Antibody substitutions at an interface with ribonuclease VapC

The target is ribonuclease VapC: MTRVCLDTSAYSNYRRGQPAVVDEIDRADWIGVPCVVLGEIWAGFMAGRRAERNVAELEEFLVDPVVEVLPIDREVARIYGEIVTDLRHKGRRLPTNDIWIAAAAARAGASVLTFDAHFLEVDRVGAHVLAP

The starting antibody Fv, numbered sequentially along each chain, is: VH: QVQLVQSGGGLVKPGGSLRLSCAASGFRIARQRVSWIRQAPGKGLEWVSDIRGYRGIIEYADFVKGRLTISRDNVKNSMYLHMNSLRVEDTAVYYCARFRGEANVWGQGTLVTVSA VL: EIVMTQSPGTLSLSPGETATLSCRASQMLDDDYLAWYQQRRGQAPRLLIYGASDRSTDTPDRFRGSGSGTDFILTISRLEPEDFAVYYCQYDDGSALTFGQGTKLEIK

Backbone model:
Amino acid sequence: MTRVCLDTSAYSNYRRGQPAVVDEIDRADWIGVPCVVLGEIWAGFMAGRRAERNVAELEEFLVDPVVEVLPIDREVARIYGEIVTDLRHKGRRLPTNDIWIAAAAARAGASVLTFDAHFLEVDRVGAHVLAP
Amino acid sequence: QVQLVQSGGGLVKPGGSLRLSCAASGFRIARQRVSWIRQAPGKGLEWVSDIRGYRGIIEYADFVKGRLTISRDNVKNSMYLHMNSLRVEDTAVYYCARFRGEANVWGQGTLVTVSA
Amino acid sequence: EIVMTQSPGTLSLSPGETATLSCRASQMLDDDYLAWYQQRRGQAPRLLIYGASDRSTDTPDRFRGSGSGTDFILTISRLEPEDFAVYYCQYDDGSALTFGQGTKLEIK
């Protein structure tokens, strides 16, 4: 049973049809989209003149039953704190949104599907890092 | 390996019917935009129809006018083109294709000949 | 609604030369959904360029897509014998797919 959470890079490359991420998403039995990722995707749309088509494509992706938008709840917040603490002990730093993405994935029992090797620093969650 | 394998086709008289099949392997057809494209002998590529996404949104080219109907069976991982009231001008090689940026893939083509 | 016009209809060149193929749209396009295809005789079309300028993995670096908006160019440098084929531009407007009528690149 393959369960993956997407970061923003994974969604962007999926939209463009990068074969590796298309294959991974096609194999997944469950796909999590952290709300932080959704926020980043929306911010990108509002900067361009293609907003209507981009919104329609995102909405089509989100209505798939295997796709679930993941909120930040109290348990995700607790896991976030654990990850921040673990990273401090290792002397590592990640962008704040990446930590929230990792926490949401951990809460959901899923790995992070990404093009960013940053996620390999997070012991609490598995990461599948794709090459461009 | 990602493939689209086509079957069906053949010779049929005007007014006749055929069903073309397009079987996907290596990916789930339900999540993709999969289309029928045709090419009459010596002519260019012409989009016929597609079905896309989980909701199965269907679009047809204007010339179809209800004579050609696309369908998808997600369990068999296959797409079909149901062709009715065929005319001589429907004679073409029919391709199925997934249109997905670099992940684009085409079937091998199926010849449909409509002649008296 | 969207009409894609390719020029020239036929282009006759020799190996080693550079081909320039044009695709003009009747309205402004989103470059992300503009593609170029090669079709060799007796074969299915294959993707060369997507997003107006990004080469598919199997596309040699002598193929270059450029242009934007309504005017798009496929440039093929150092023509090889296998490059003599028909080329199509294609646009996905979200509802329909539109192909240009094709440019035949033939050996002089």
């Amino acid at each position: 049973m393959t369960r993956v959470c997407l970061d923003t890079s994974a969604y962007s490359n999926y939209r463009r049809g990068q074969p590796a991420v298309v294959d991974e998403i096609d194999r997944a039995d469950w796909i999590g989209v952290p709300c932080v990722v959704l926020g980043e995707i929306w911010a990108g749309f509002m900067a361009g003149r293609r907003a209507e088509r981009n919104v329609a494509e995102l909405e089509e992706f989100l209505v798939d039953p295997v796709v679930e938008v993941l909120p930040i709840d109290r348990e995700v917040a607790r896991i976030y704190g654990e990850i921040v603490t673990d990273l401090r002990h290792k002397g590592r730093r990640l962008p704040t949104n990446d930590i929230w993405i990792a926490a949401a994935a951990a809460r959901a029992g899923a790995s992070v599907l990404t093009f960013d090797a940053h996620f390999l620093e997070v012991d609490r969650v598995g990461a599948h890092v794709l090459a461009p | 390996q990602v493939q689209l394998v086509q079957s069906g086709g053949g010779l049929v008289k005007p007014g006749g019917s055929l069903r073309l099949s397009c079987a996907a392997s290596g990916f789930r057809i339900a999540r993709q935009r999969v289309s029928w494209i045709r090419q009459a002998p010596g002519k260019g590529l012409e989009w016929v129809s597609d079905i896309r996404g989980y909701r199965g949104i269907i679009e047809y080219a204007d010339f179809v006018k209800g004579r050609l109907t696309i369908s998808r069976d997600n369990v068999k991982n296959s797409m079909y083109l149901h062709m009715n009231s065929l005319r001589v001008e429907d004679t073409a090689v029919y391709y199925c294709a997934r249109f997905r940026g670099e992940a684009n893939v085409w079937g091998q083509g199926t010849l449909v000949t409509v002649s008296a | 609604e969207i009409v894609m016009t390719q020029s020239p209809g036929t282009l006759s060149l020799s190996p080693g030369e550079t081909a320039t193929l044009s695709c003009r749209a009747s309205q402004m396009l989103d470059d992300d959904y503009l593609a170029w295809y090669q079709q060799r005789r007796g074969q299915a079309p294959r993707l060369l360029i997507y997003g107006a300028s990004d080469r598919s993995t199997d596309t040699p670096d002598r193929f270059r897509g450029s242009g934007s908006g309504t005017d798009f160019i496929l440039t093929i440098s150092r023509l090889e014998p296998e490059d003599f084929a028909v080329y199509y531009c294609q646009y996905d407007d979200g509802s329909a797919l539109t192909f240009g009528q094709g440019t035949k690149l033939e050996i002089k």

All structures here are computed, and every outcome comes from comparing predictions, not from measurement.

Heavy-chain Gly101 in CDR-H3 only grazes target Arg16 and Gly17, so what does G101I do to the starting design? Predicted affinity falls. The isoleucine lies against Arg16 and forms a backbone hydrogen bond with it, but heavy-chain Ala103 loses its backbone bond to Gly17, and heavy-chain Arg28 its salt bridge to target Asp29. The added bulk probably shifts the loop at a net cost.

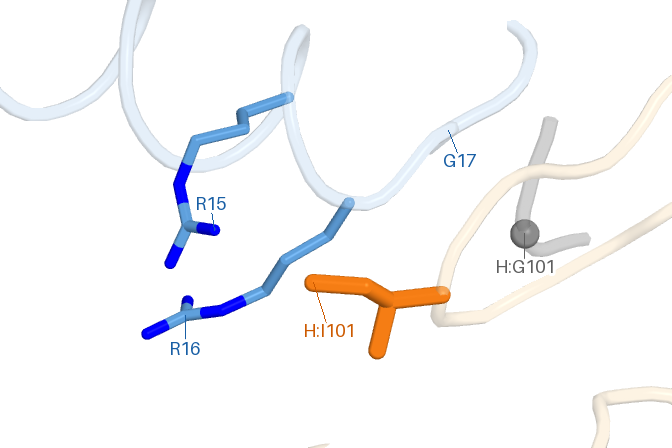
Heavy-chain G101I is shown beside target Arg15, Arg16 and Gly17, with the old residue gray, the new one orange and the target blue. Here and below, any dashes link polar atoms that lie close in one sampled model; the text follows the consensus of the predictions, so the two can differ.

What happens when light-chain Asp54, which forms a salt bridge from CDR-L2 to target Arg16, undergoes D54G? Predicted affinity stays about the same. Glycine makes no steady contact with the target, which suggests that this bridge contributes little. The starting design remains the current lead.

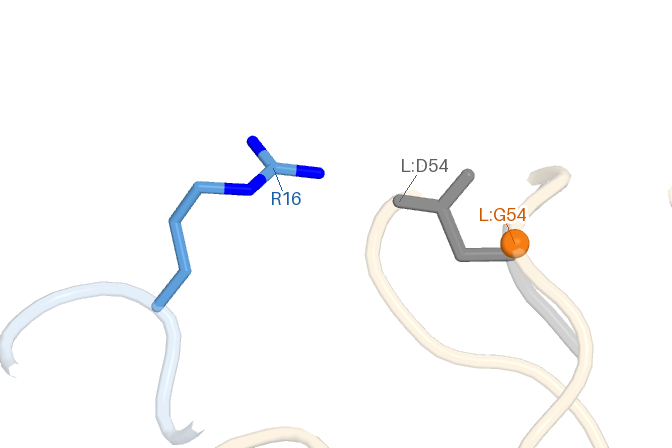
Light-chain D54G is shown with target Arg16.

Light-chain Asp30 in CDR-L1 rests against target Arg50 and pairs with its charge. How does D30R fare? It is strongly disfavored by the calculation. No reliable pose emerges, so new contacts cannot be read, but repulsion between the two arginines is a likely cause.

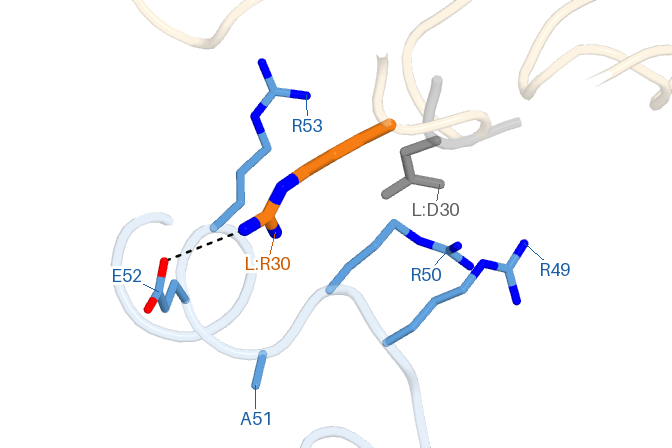
Light-chain D30R is shown near target Arg49, Arg50 and Arg53.

Heavy-chain Tyr54 in CDR-H2 lies across target Val63, Asp64 and Pro65. What follows from Y54R? Predicted affinity falls sharply. Arginine still touches Asp64 and Pro65 and adds a salt bridge to Asp64, but both it and heavy-chain Arg55 are out of contact with Val63. An ion pair seems a poor replacement for a ring on this partly nonpolar patch.

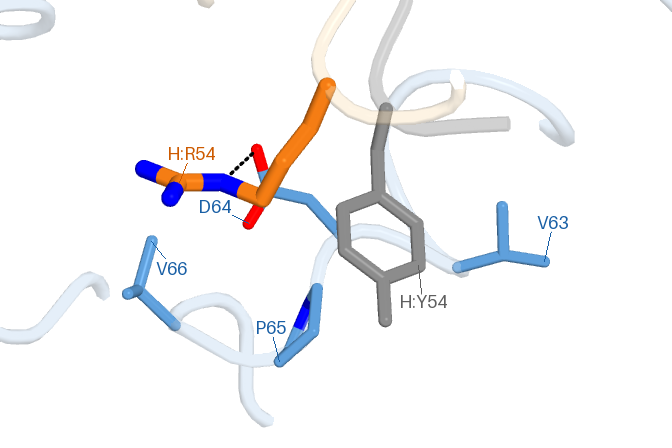
Heavy-chain Y54R is shown against target Val63, Asp64 and Pro65.

Does L29V matter at light-chain Leu29, a CDR-L1 residue with no steady target contact? The calculation finds little difference. Valine makes no steady contact either, so this conservative substitution probably leaves the interface undisturbed.

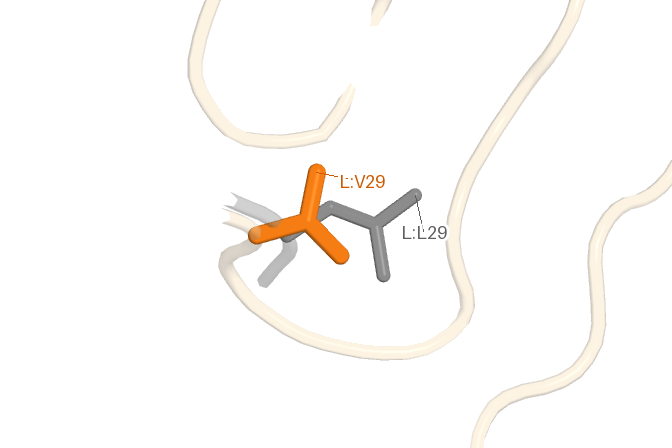
Light-chain L29V is shown, with no target residue near enough to draw.

What does G101D do at heavy-chain Gly101, which brushes target Arg16 and Gly17? A large fall in predicted affinity results, and the mutant cannot be placed on the target with confidence. Although aspartate could in principle pair with Arg16, the loop may not accommodate its side chain.

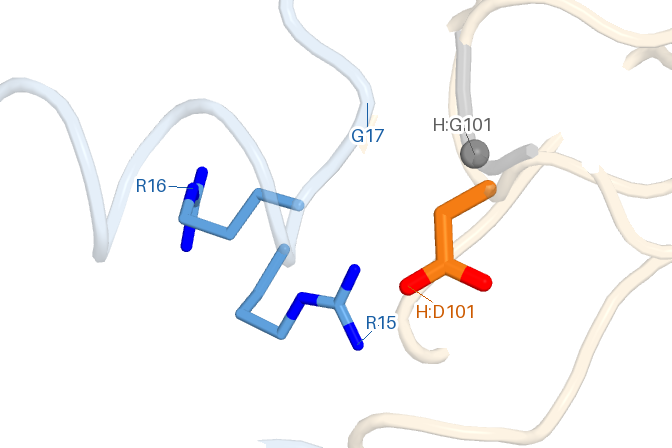
Heavy-chain G101D is shown beside target Arg15, Arg16 and Gly17.

Y54F removes the hydroxyl from heavy-chain Tyr54, which covers target Val63, Asp64 and Pro65. What is the effect? Predicted affinity is essentially unchanged. Phenylalanine keeps the contacts with Asp64 and Pro65, though not Val63. Set beside the arginine mutant, this suggests that the aromatic ring matters and the hydroxyl is dispensable.

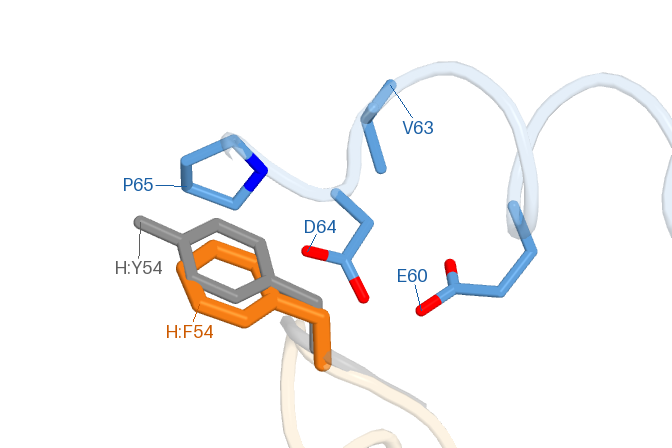
Heavy-chain Y54F is shown with target Glu60, Val63, Asp64 and Pro65.

How does G101Q, a neutral polar substitution, fare where heavy-chain Gly101 skims target Arg16 and Gly17? The calculation disfavors it. Glutamine leans on Arg16, but light-chain Asp32 loses its salt bridge to that residue, and heavy-chain Ala103 loses its backbone bond to Gly17. The new contact appears to displace more useful ones.

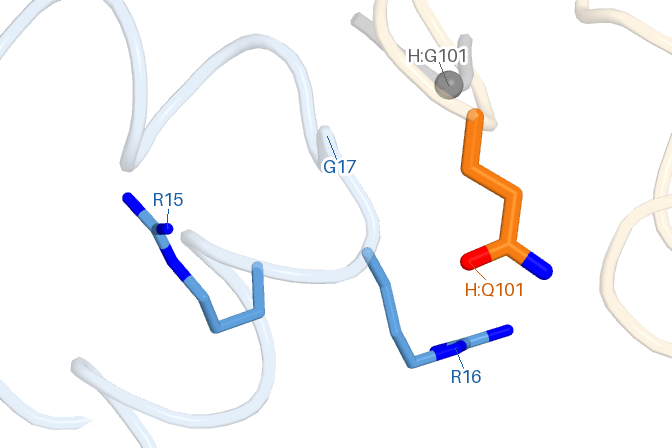
Heavy-chain G101Q is shown next to target Arg15, Arg16 and Gly17.

Light-chain Asp93 in CDR-L3 has only marginal contact with target Arg53. What comes of D93S? Predicted affinity holds level, and the starting design is still the current lead. Serine hydrogen-bonds to Arg53 through its backbone, and the negative charge at this position seems unnecessary.

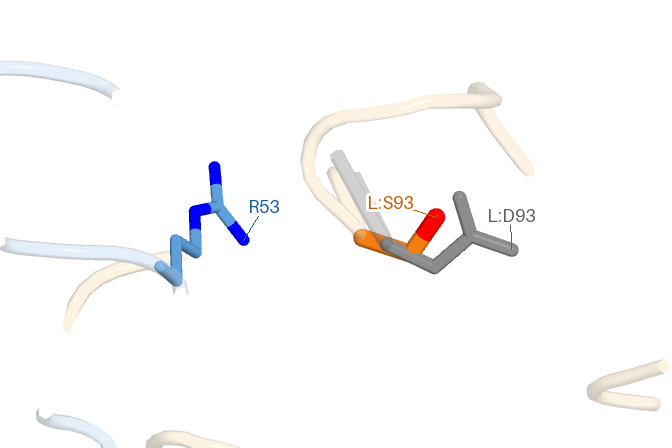
Light-chain D93S is shown with target Arg53.

What if G101S puts just a small side chain on heavy-chain Gly101, at the fringe of target Arg16 and Gly17? Predicted affinity falls. Serine meets target Val22, while the backbone bond between heavy-chain Ala103 and Gly17 disappears. Since even serine is costly, the loop probably depends on glycine's minimal size or backbone freedom.

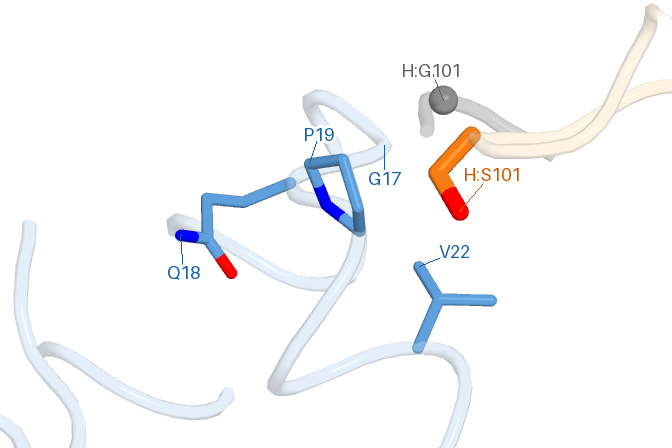
Heavy-chain G101S is shown near target Gly17, Pro19 and Val22, with the old binder laid onto the new pose.

Light-chain Gly94 in CDR-L3 scarcely reaches target Arg53. What does G94F bring? Predicted affinity rises, and this mutant becomes the current lead. The ring lies along a target helix, touching Arg53, Ala56, Glu57 and Glu60. Target Glu60 also gains a salt bridge from heavy-chain Arg52 and a contact from heavy-chain Ile57. Phenylalanine probably fills unused space, covering the alanine and the hydrocarbon stems of the charged residues.

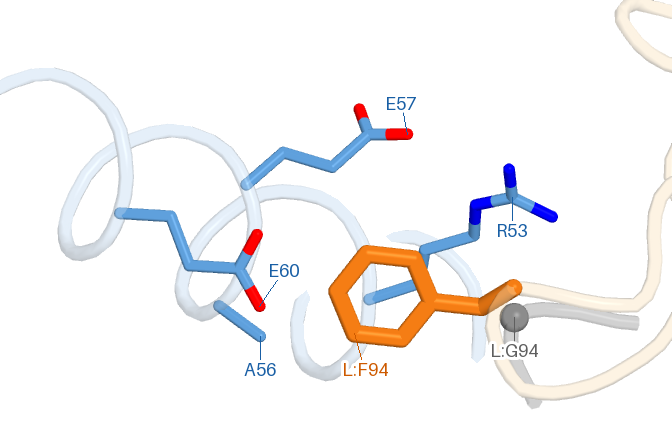
Light-chain G94F is shown against target Arg53, Ala56, Glu57 and Glu60.

In the current lead, heavy-chain Ala103 of CDR-H3 touches target Pro19 and Val22 and shares a backbone hydrogen bond with target Gly17. How does A103V compare? This mutant is disfavored by the calculation. Valine retains only the Pro19 contact, perhaps because its larger, branched side chain holds the loop away from the surface.

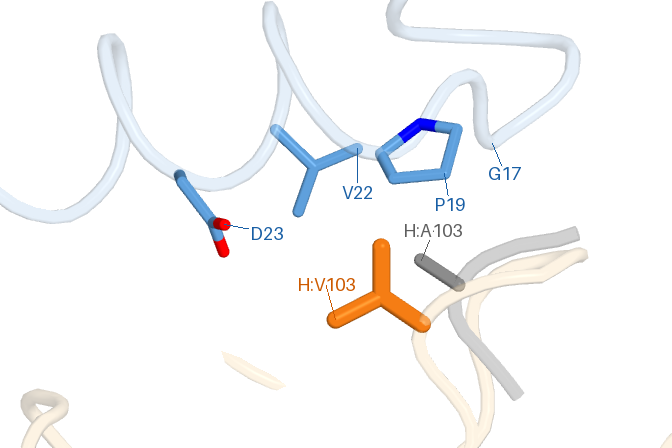
Heavy-chain A103V is shown with target Gly17, Pro19 and Val22.

Heavy-chain Arg100 in CDR-H3 contacts target Tyr14, Gly17 and Val22 and hydrogen-bonds to the Tyr14 backbone. What is the result of R100M? The calculation favors it, and it joins light-chain G94F in the current lead. Methionine stays against Tyr14 and Val22 without the hydrogen bond. Light-chain Asp32 and Tyr33 lose their polar links to target Arg15, and Tyr33 also its bond to target Glu57, so contacts alone do not explain the gain. A neutral chain may be easier to bury on this nonpolar patch beside target arginines.

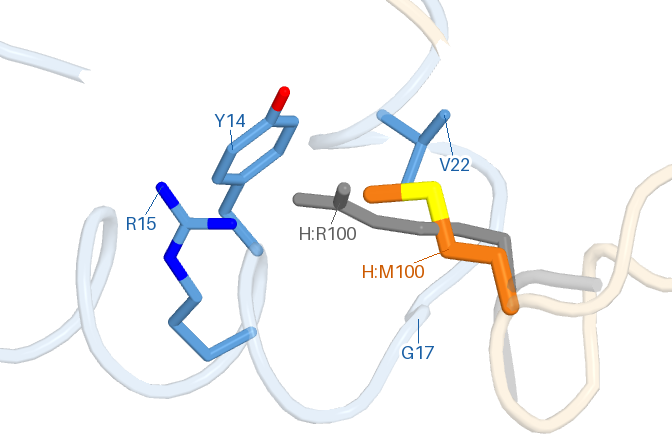
Heavy-chain R100M is shown among target Tyr14, Arg15, Gly17 and Val22.

Heavy-chain Gly53 in CDR-H2 has no lasting contact with the target. Does G53P make a difference? Predicted affinity hardly moves, and the substitution is not carried forward. Proline reaches target Glu60 as heavy-chain Ile57 lets go of it, so the two changes may cancel.

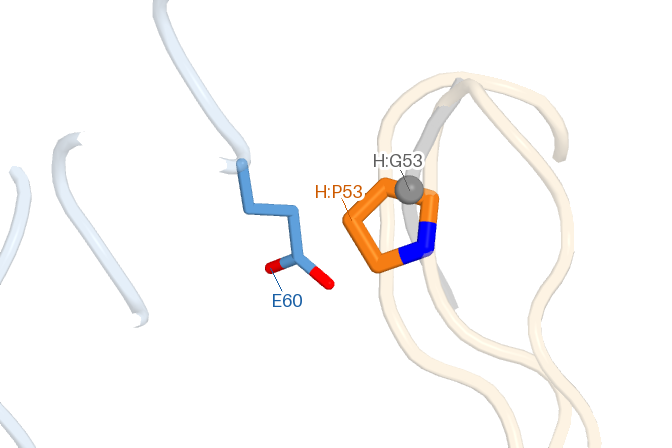
Heavy-chain G53P is shown with target Glu60.

Light-chain Tyr33 in CDR-L1 rests on target Arg53. What happens with Y33T? Predicted affinity falls steeply. Threonine only grazes Arg53, and light-chain Asp92 loses its salt bridge to that arginine. Heavy-chain Arg33 is no longer close to the like charge of Arg53, but any relief is apparently outweighed. The ring probably holds Arg53 in position for its other partners.

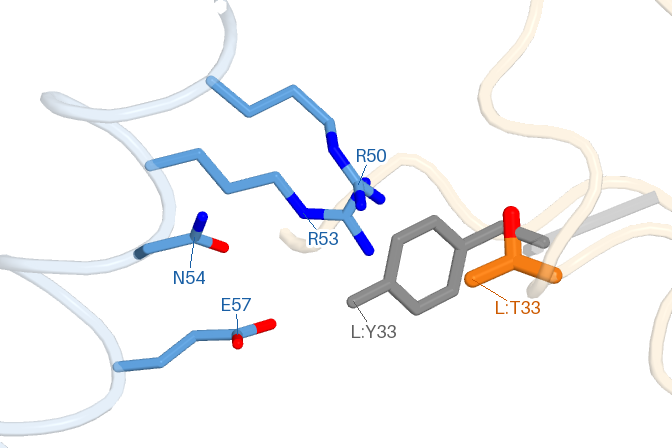
Light-chain Y33T is shown near target Arg50, Arg53, Asn54 and Glu57.

With methionine now next to it, heavy-chain Gly101 still lightly touches target Arg16 and Gly17. How does G101I fare in this setting? It is again disfavored by the calculation. Isoleucine contacts Arg16 and bonds to its backbone, but heavy-chain Met100, Glu102 and Arg28 lose their links to target Tyr14, Pro19 and Asp29, respectively. The loop's apparent need for glycine persists.

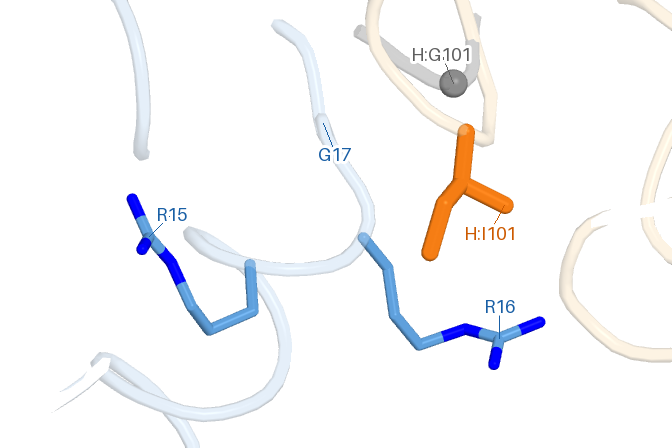
Heavy-chain G101I is shown alongside target Arg15, Arg16 and Gly17.

Heavy-chain Ala103 now sits against target Gly17 and Val22, with its backbone bonded to Gly17. What does A103N do? Predicted affinity falls. Asparagine touches Gly17 but loses the hydrogen bond and the Val22 contact, and gains elsewhere, including a backbone bond from heavy-chain Glu102 to target Arg16, do not compensate. Like valine, it may be too large for a close fit.

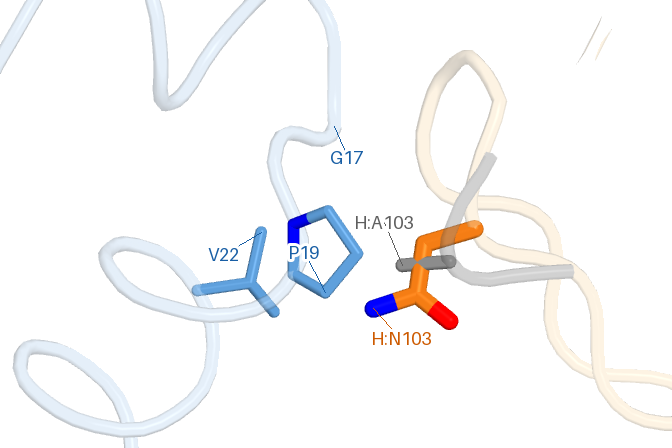
Heavy-chain A103N is shown with target Gly17, Pro19 and Val22.

The best design overall carries light-chain G94F + heavy-chain R100M, with a confidently modelled interface and a predicted affinity far above that of the start: VH: QVQLVQSGGGLVKPGGSLRLSCAASGFRIARQRVSWIRQAPGKGLEWVSDIRGYRGIIEYADFVKGRLTISRDNVKNSMYLHMNSLRVEDTAVYYCARFMGEANVWGQGTLVTVSA VL: EIVMTQSPGTLSLSPGETATLSCRASQMLDDDYLAWYQQRRGQAPRLLIYGASDRSTDTPDRFRGSGSGTDFILTISRLEPEDFAVYYCQYDDFSALTFGQGTKLEIK

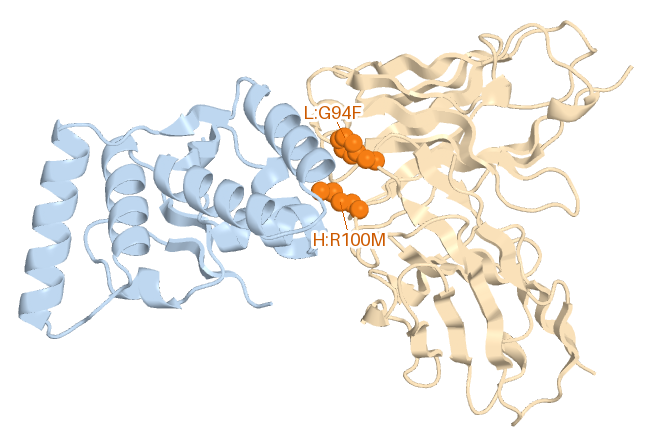
The whole final complex shows the target in pale blue, the binder in pale orange, and light-chain G94F + heavy-chain R100M as orange spheres.

Against VapC, the predictions favor aromatic side chains at light-chain 33 and 94, both against target Arg53, with light-chain Asp92 supplying a countercharge. They also favor an acid at light-chain 30 facing target Arg50, a tyrosine or phenylalanine ring at heavy-chain 54 over target Asp64 and Pro65, and nonpolar methionine at heavy-chain 100 against target Tyr14 and Val22. Heavy-chain Gly101 and Ala103 are best left small, probably so that CDR-H3 can lie close to target Gly17.

The calculation disfavors enlarging those small residues, reversing the charge opposite target Arg50, and giving up the ring at heavy-chain 54 or light-chain 33. It tolerates losing the acid at light-chain 54 or 93, so a nearby opposite charge does not by itself make a residue important.